Researcher: The target is a bacterial CbbQ/NirQ/NorQ/GpvN family protein.

Target sequence: MTKEFATAFAQRWVESWNAHDLEKTLSFYSEDFIIETPMALLLYPQSGGTVVGKSEVSKYWAIGLKKNPHLRFELLDVLVGVNSLGIHLFNASSNKKSIELMCFNSDMKVHKSIAIYAE

Starting binder: GLSLEQLQALEAKVNGVRDKLKAPLFKIWDRATGDDPEVAKEWEEQGPPSEEEEARNHAISMRAEDAMLAINRPFMRIKAPIRAQINALQAQQ

Modelled complex:
């Protein structure tokens, strides 16, 4: 993918999260989407840290937005792979940096992501 | 080695210990976010927290979240070989 696509995607992704717009956020993702994240161990413990399927991810993210109504991401950098990108983020509400690694399918939807948090 | 059922029971035991250690922090977290039923009732009856109280509550919730994440880390390491063996046995069936 191009740097231009990745940068525009990351900006729209951050904007949707900062709007707390779950429907718009979910629109970036495929139905078979899988996310691996330490936050799911807290917010969705039945997942064991991996949430499978867009329906289950929708439930998990709804809990997360309710738990942290002050969520606000700042985009620090965008790194580009062949069919993947990395979004380097700062969450102003938690004062933490993180990386969201995203893998795209042939429809240019995210079908897998891995969230990695700073201590 | 252990059977699939024995491994699953062991994993459940490890999760139980982890959850017991997190329980007081989970309570602090729920109270700070207003998800605790007692706190939710107080806010309904007395009105929502002030901006100062909300800022303090948010800071408390983030510290509780950090502490629970820190507790989770060693249990992920302990469970890794258990989960690997469960997955191997399930792949054989």
């Amino acid at each position: 993918m191009t740097k231009e696509f990745a940068t525009a995607f990351a900006q729209r992704w951050v904007e949707s999260w900062n709007a707390h717009d779950l429907e718009k956020t979910l629109s970036f993702y495929s139905e078979d989407f899988i996310i691996e994240t330490p936050m799911a161990l807290l917010l969705y413990p039945q997942s064991g840290g991996t949430v499978v399927g867009k329906s289950e991810v929708s439930k998990y993210w709804a809990i997360g937005l309710k738990k942290n109504p002050h969520l606000r991401f700042e985009l620090l950098d965008v790194l580009v792979g062949v069919n993947s990108l990395g979004i380097h983020l700062f969450n102003a509400s938690s004062n933490k940096k993180s990386i969201e690694l995203m893998c795209f399918n042939s429809d240019m939807k995210v079908h897998k992501s891995i969230a990695i948090y700073a201590e | 080695g252990l059977s699939l059922e024995q491994l699953q029971a062991l994993e459940a035991k490890v999760n139980g210990v982890r959850d017991k250690l997190k329980a007081p922090l989970f309570k602090i977290w729920d109270r700070a976010t207003g998800d605790d039923p007692e706190v939710a009732k107080e806010w309904e009856e007395q009105g929502p927290p002030s901006e100062e109280e909300e800022a303090r509550n948010h800071a408390i919730s983030m510290r509780a979240e950090d502490a629970m994440l820190a507790i989770n880390r060693p249990f992920m390491r302990i469970k890794a070989p258990i989960r690997a063996q469960i997955n191997a046995l399930q792949a054989q069936q």

Modeller: Every structure and binding outcome here is a prediction from a modelled interface, not a measurement.

Researcher: What does Asp66Ser do in the binder's third helix?

Modeller: It is predicted to be strongly deleterious. Asp66 forms a salt bridge with the target's Lys96, and with serine the binder cannot be placed reliably. A shorter, uncharged side chain probably cannot replace that pairing. The starting design remains the current lead.

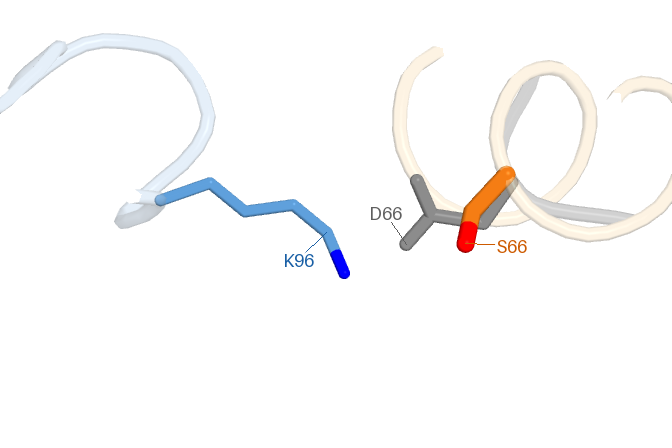
Asp66Ser beside target Lys96, with the old side chain in gray, the new one in orange and the target residue in blue. Each close-up shows one of several predicted models, with close polar atoms joined by dashes; the description keeps to bonds found in a majority of the models.

Researcher: And Phe26Tyr, in the first helix?

Modeller: This variant ranks higher and becomes the current lead. Phenylalanine only grazes the target's Leu42, whereas tyrosine hydrogen-bonds to that residue's backbone. The added hydroxyl seems to supply a polar anchor while keeping the aromatic ring.

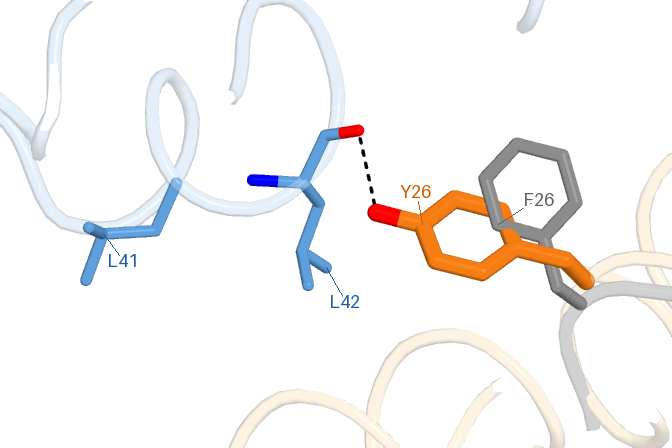
Phe26Tyr with target Leu41 and Leu42.

Researcher: How do Glu54Asp and Pro74Val fare together in the third helix?

Modeller: The pair is predicted to be beneficial, and both are carried forward. Asp54 keeps glutamate's hydrogen bond to the target's His70 but no longer packs against it, and the binder's Tyr26 now also rests against target Leu42. Position 74 has no lasting target contact either way, though removing a proline may steady the helix. Neither change can be credited alone.

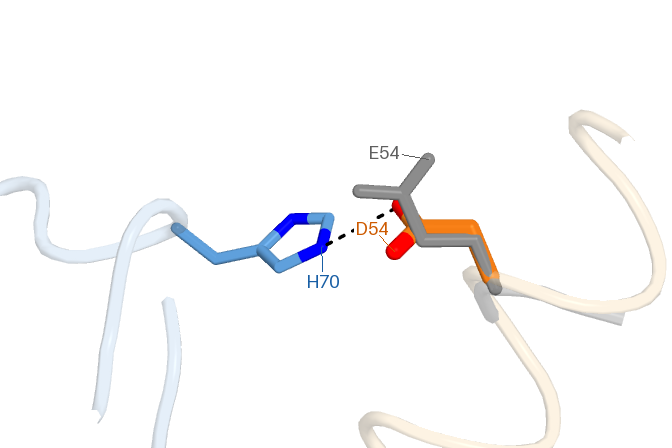
Glu54Asp with target His70.

Researcher: What about Asp54Ser with Arg73Ala, on the same helix?

Modeller: That ranks far lower than the current lead. Ser54 loses the hydrogen bond to the target's His70, and Ala73 gives up arginine's packing and salt bridge with target Glu119. The binder also loses Tyr26's packing against Leu42 and the salt bridge from its loop residue Asp35 to target Lys66. Both changes remove polar contacts, so either or both could be responsible.

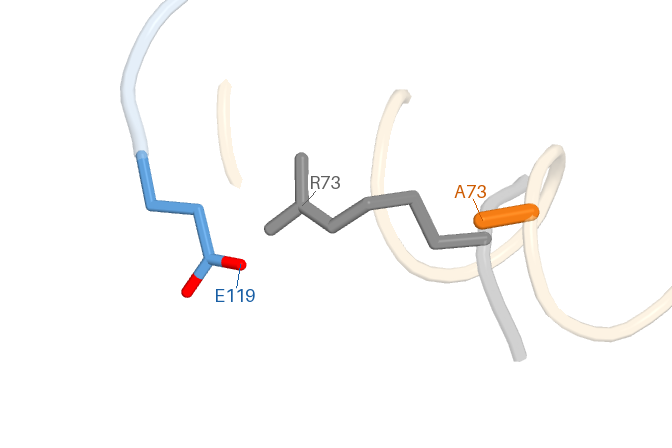
Arg73Ala with target Glu119.

Researcher: What happens with Asn72Met, also in the third helix?

Modeller: It is predicted to be deleterious, so Asn72 stays. Asparagine just brushes the target's Leu41 and Leu42. Methionine settles against Leu41, but the binder's Tyr26 and Leu69 lose their packing with target Leu42 and Met39, respectively. The longer side chain may gain its contact at its neighbours' expense.

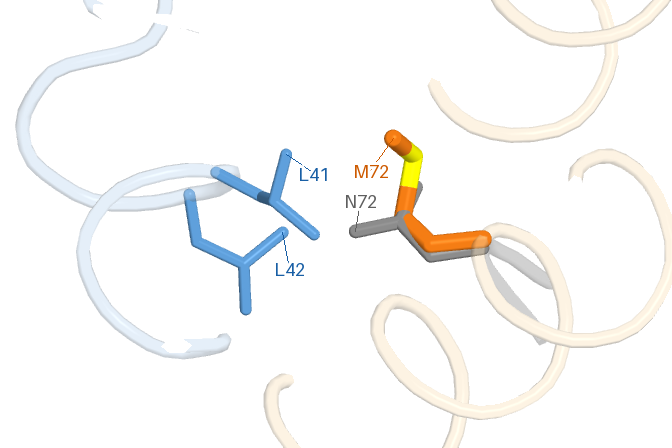
Asn72Met with target Leu41 and Leu42.

Researcher: And His58Asn, earlier in that helix?

Modeller: The variant ranks lower and is set aside. His58 lies against the target's His70 and Ser93 and hydrogen-bonds to the Ser93 backbone. Asparagine keeps that bond and the His70 contact but loses the Ser93 packing. Elsewhere, the binder's Asp54 gains packing with His70 and its Met62 with Ser93, while Tyr26 loses its packing with target Leu42. The histidine ring seems to offer a fit that the hydrogen bond alone cannot match.

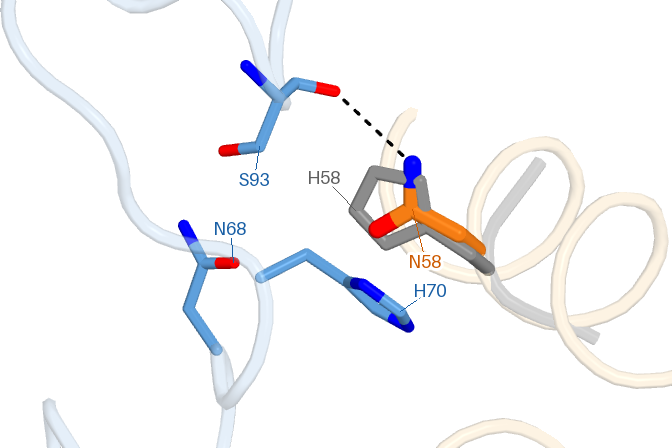
His58Asn with target Asn68, His70 and Ser93.

Researcher: How does Asp54Asn compare?

Modeller: It ranks far lower, and Asp54 is kept. Asparagine is nearly the same size as aspartate, yet the hydrogen bond to the target's His70 disappears and no stable contact replaces it. Glutamate and aspartate both make that bond while serine and asparagine do not, which suggests that the negative charge matters.

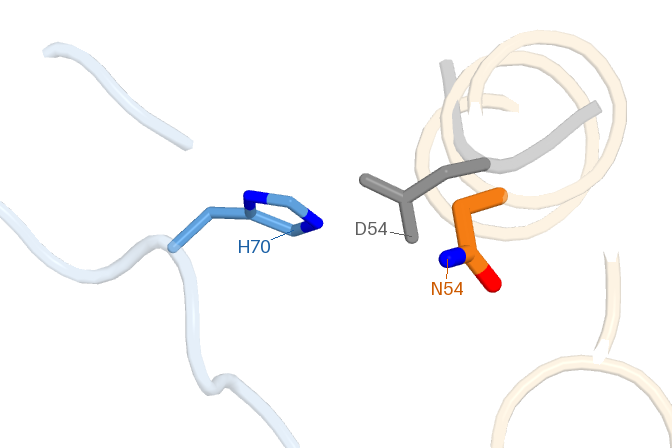
Asp54Asn with target His70.

Researcher: What is the outcome of Glu65Asp, midway along the third helix?

Modeller: The change is predicted to be strongly deleterious and is dropped. Glu65 rests against the target's Met39, while the aspartate variant has no dependable bound arrangement. The charge is the same, so shorter reach or aspartate's weaker preference for helices may be the cause. That modest contact does not by itself explain so large a fall.

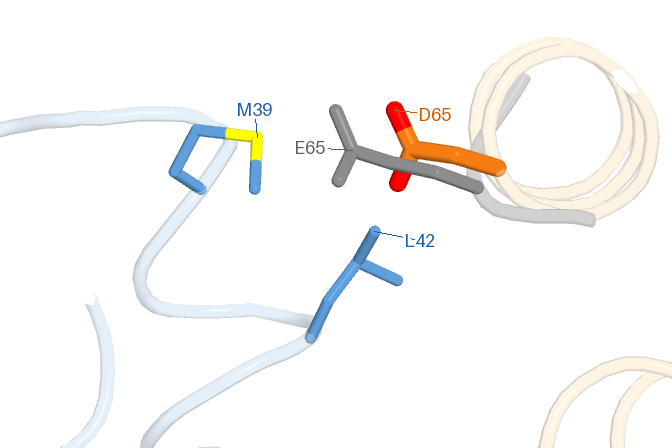
Glu65Asp laid onto the earlier design's pose, with target Met39 and Leu42.

Researcher: And if Glu65Asp comes with Asp66Thr?

Modeller: This ranks far below the current lead too. Glu65's contact with target Met39 and Asp66's salt bridge to target Lys96 give way to a complex too uncertain to read. Threonine lacks the charge for that bridge, but Glu65Asp is already strongly deleterious alone, so threonine's share is unknown.

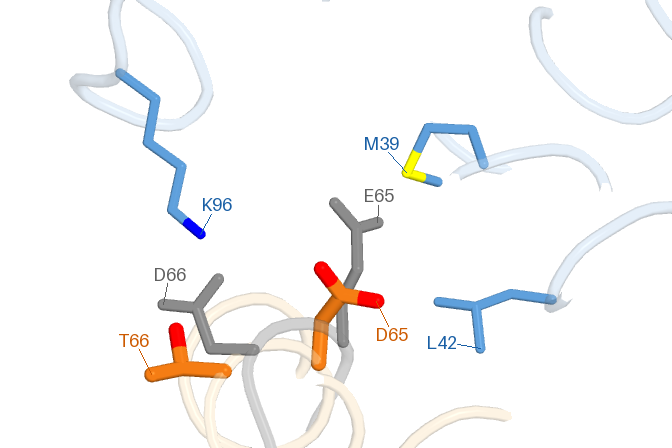
Glu65Asp and Asp66Thr laid onto the earlier design's pose, with target Met39, Leu42 and Lys96.

Researcher: What about Leu69Phe, a helical turn further on?

Modeller: It is predicted to be beneficial and joins the current lead. Leu69 sits against the target's Pro38, Met39 and Leu42. Phenylalanine keeps these contacts and also reaches Tyr117, on a target strand. The larger ring probably fills this hydrophobic patch more completely.

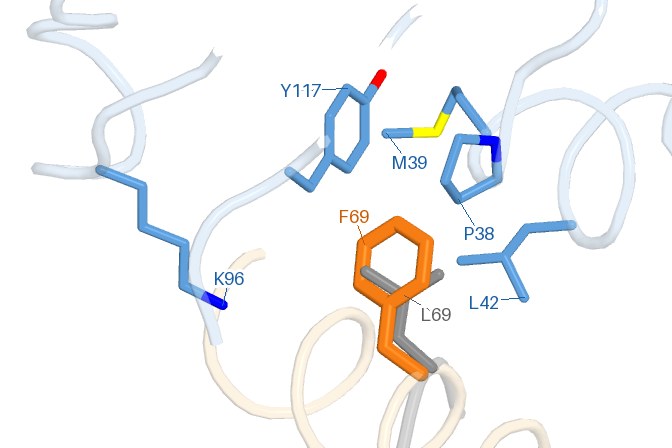
Leu69Phe with target Pro38, Met39, Leu42, Lys96 and Tyr117.

Researcher: How does His58Leu fare?

Modeller: It ranks far lower, so histidine stays. Leucine only skims the target's Ser93, losing histidine's packing there and against His70, along with the backbone hydrogen bond. Asparagine keeps that bond and costs less, albeit in an earlier design, so this site appears to need a polar group as well as a close fit.

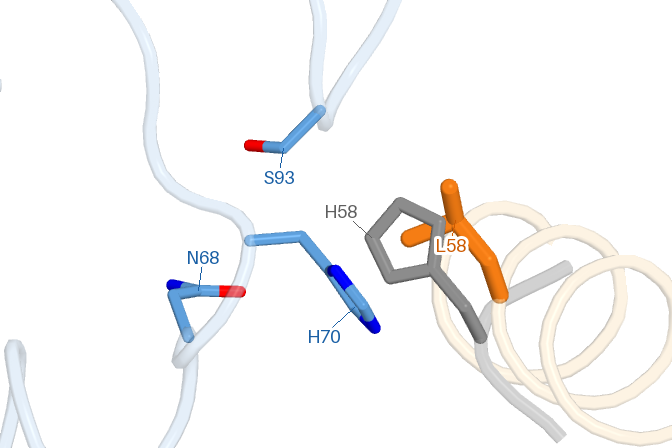
His58Leu with target Asn68, His70 and Ser93.

Researcher: And Met62Gln, in the third helix?

Modeller: That is predicted to be neutral, and the current lead keeps Met62. Both side chains lie against Ser94 in a target loop. Their similar length may matter more here than their different polarity.

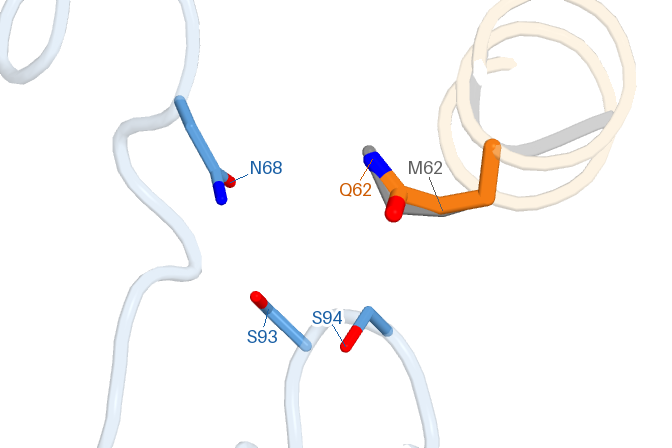
Met62Gln with target Asn68, Ser93 and Ser94.

Researcher: What do Glu65Gln and Phe69Leu do together?

Modeller: They are predicted to be strongly deleterious, and neither is kept. In the current lead, Glu65 makes only glancing contact with the target's Met39 and Leu42, whereas glutamine packs against Met39. Leu69 retains target Pro38, Met39 and Leu42 but loses Tyr117, and the binder's Tyr26 stops packing against Leu42. Undoing the phenylalanine likely explains some of the fall. Losing the charge at position 65 may add to it, though no variant makes that change alone.

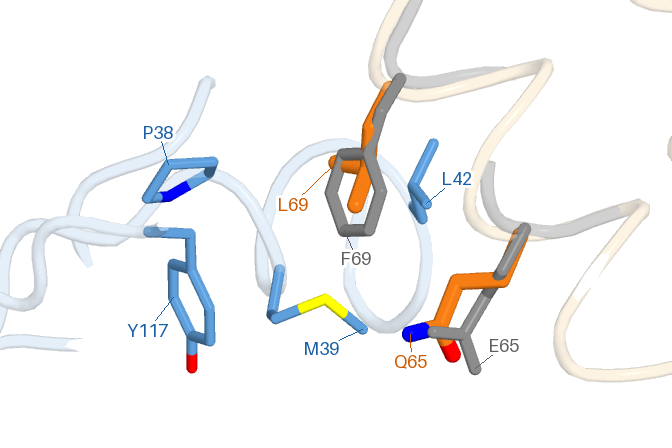
Phe69Leu and Glu65Gln with target Pro38, Met39, Leu42 and Tyr117.

Researcher: How about Asp54Ile with Phe69Ile?

Modeller: The variant ranks far lower and is set aside. Its position on the target is too uncertain to assign new contacts. Isoleucine cannot reproduce Asp54's hydrogen bond to target His70, and at position 69 it probably lacks the ring's reach to target Tyr117. The two effects cannot be separated.

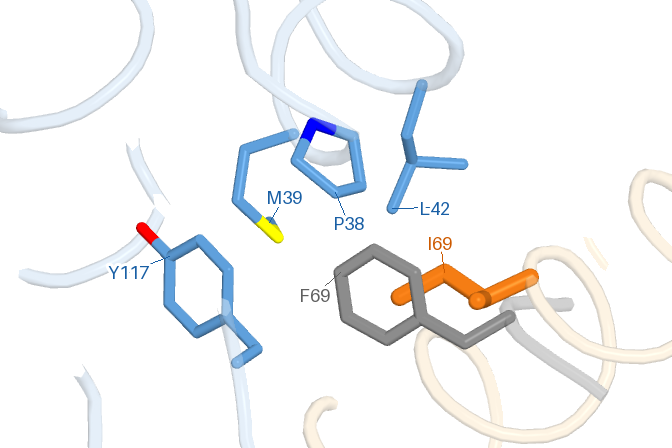
Phe69Ile with target Pro38, Met39, Leu42 and Tyr117.

Researcher: And Thr33Ser, in the first helix, combined with Glu65Asp?

Modeller: The combination is predicted to be strongly deleterious, leaving the current lead unchanged. Thr33 hydrogen-bonds to and packs against the target's Lys67, and Glu65 lightly touches target Met39 and Leu42. The variant has no trustworthy placement, as with every variant carrying Glu65Asp, so it says little about serine at position 33.

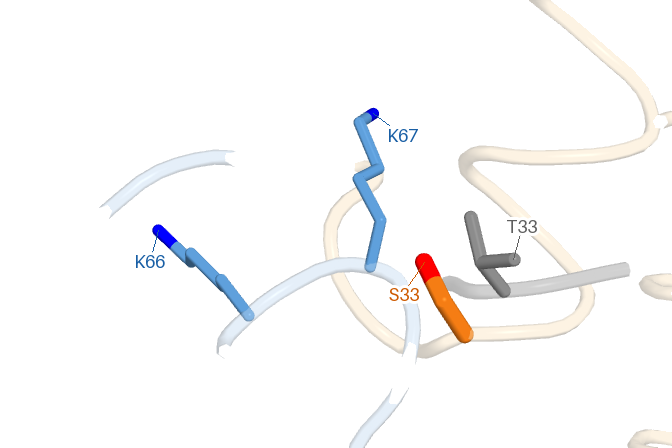
Thr33Ser with target Lys66 and Lys67.

Researcher: What does Phe69Val do?

Modeller: It ranks far lower, and Phe69 stays. Valine keeps contact with the target's Leu42 but loses Pro38, Met39 and Tyr117. From valine to leucine to phenylalanine, a larger side chain covers more of the patch and ranks higher, which suggests that reach matters as well as hydrophobicity.

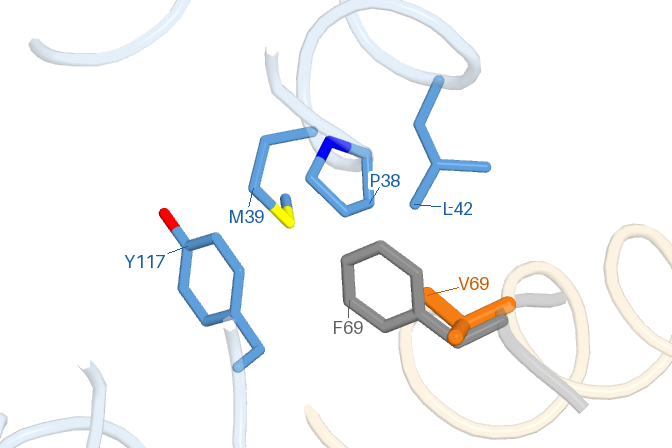
Phe69Val with target Pro38, Met39, Leu42 and Tyr117.

Researcher: Which design is best overall?

Modeller: The one carrying Phe26Tyr, Glu54Asp, Leu69Phe and Pro74Val. It ranks far higher than the start, and its interface is predicted with confidence.

Final binder: GLSLEQLQALEAKVNGVRDKLKAPLYKIWDRATGDDPEVAKEWEEQGPPSEEEDARNHAISMRAEDAMFAINRVFMRIKAPIRAQINALQAQQ

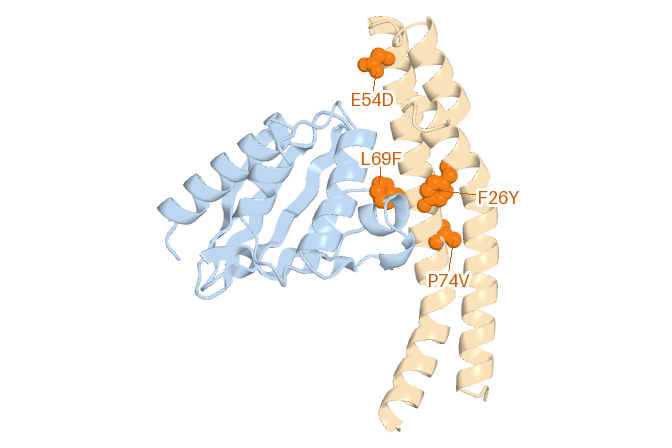
The whole final complex, with the target in pale blue, the binder in pale orange and the side chains that differ from the start as orange spheres.

Researcher: So what does this target want from a binder?

Modeller: The predictions favor a well-covered hydrophobic patch supported by specific polar contacts. A large aromatic side chain at binder position 69 spans the target's Pro38, Met39, Leu42 and Tyr117. The binder's Trp29 and Met68 also cover Leu42, and tyrosine at position 26 adds a hydrogen bond to its backbone.

Along the third helix, they favor an acidic residue at 54 for target His70, histidine at 58 for target His70 and Ser93, and aspartate at 66 for target Lys96. Glutamate is the safest choice at 65 despite its light contact, while 62 accepts methionine or glutamine. The binder's Arg73 pairs with target Glu119, and its Trp29, Asp30, Thr33 and Asp35 gather around target Lys67, though no variant isolates their contributions.

The predictions argue against removing the charge at 54 or 66, shortening the side chain at 65, shrinking it at 69, or replacing the ring at 58 with asparagine or leucine. They also disfavor methionine at 72, where one new contact comes with lost packing elsewhere.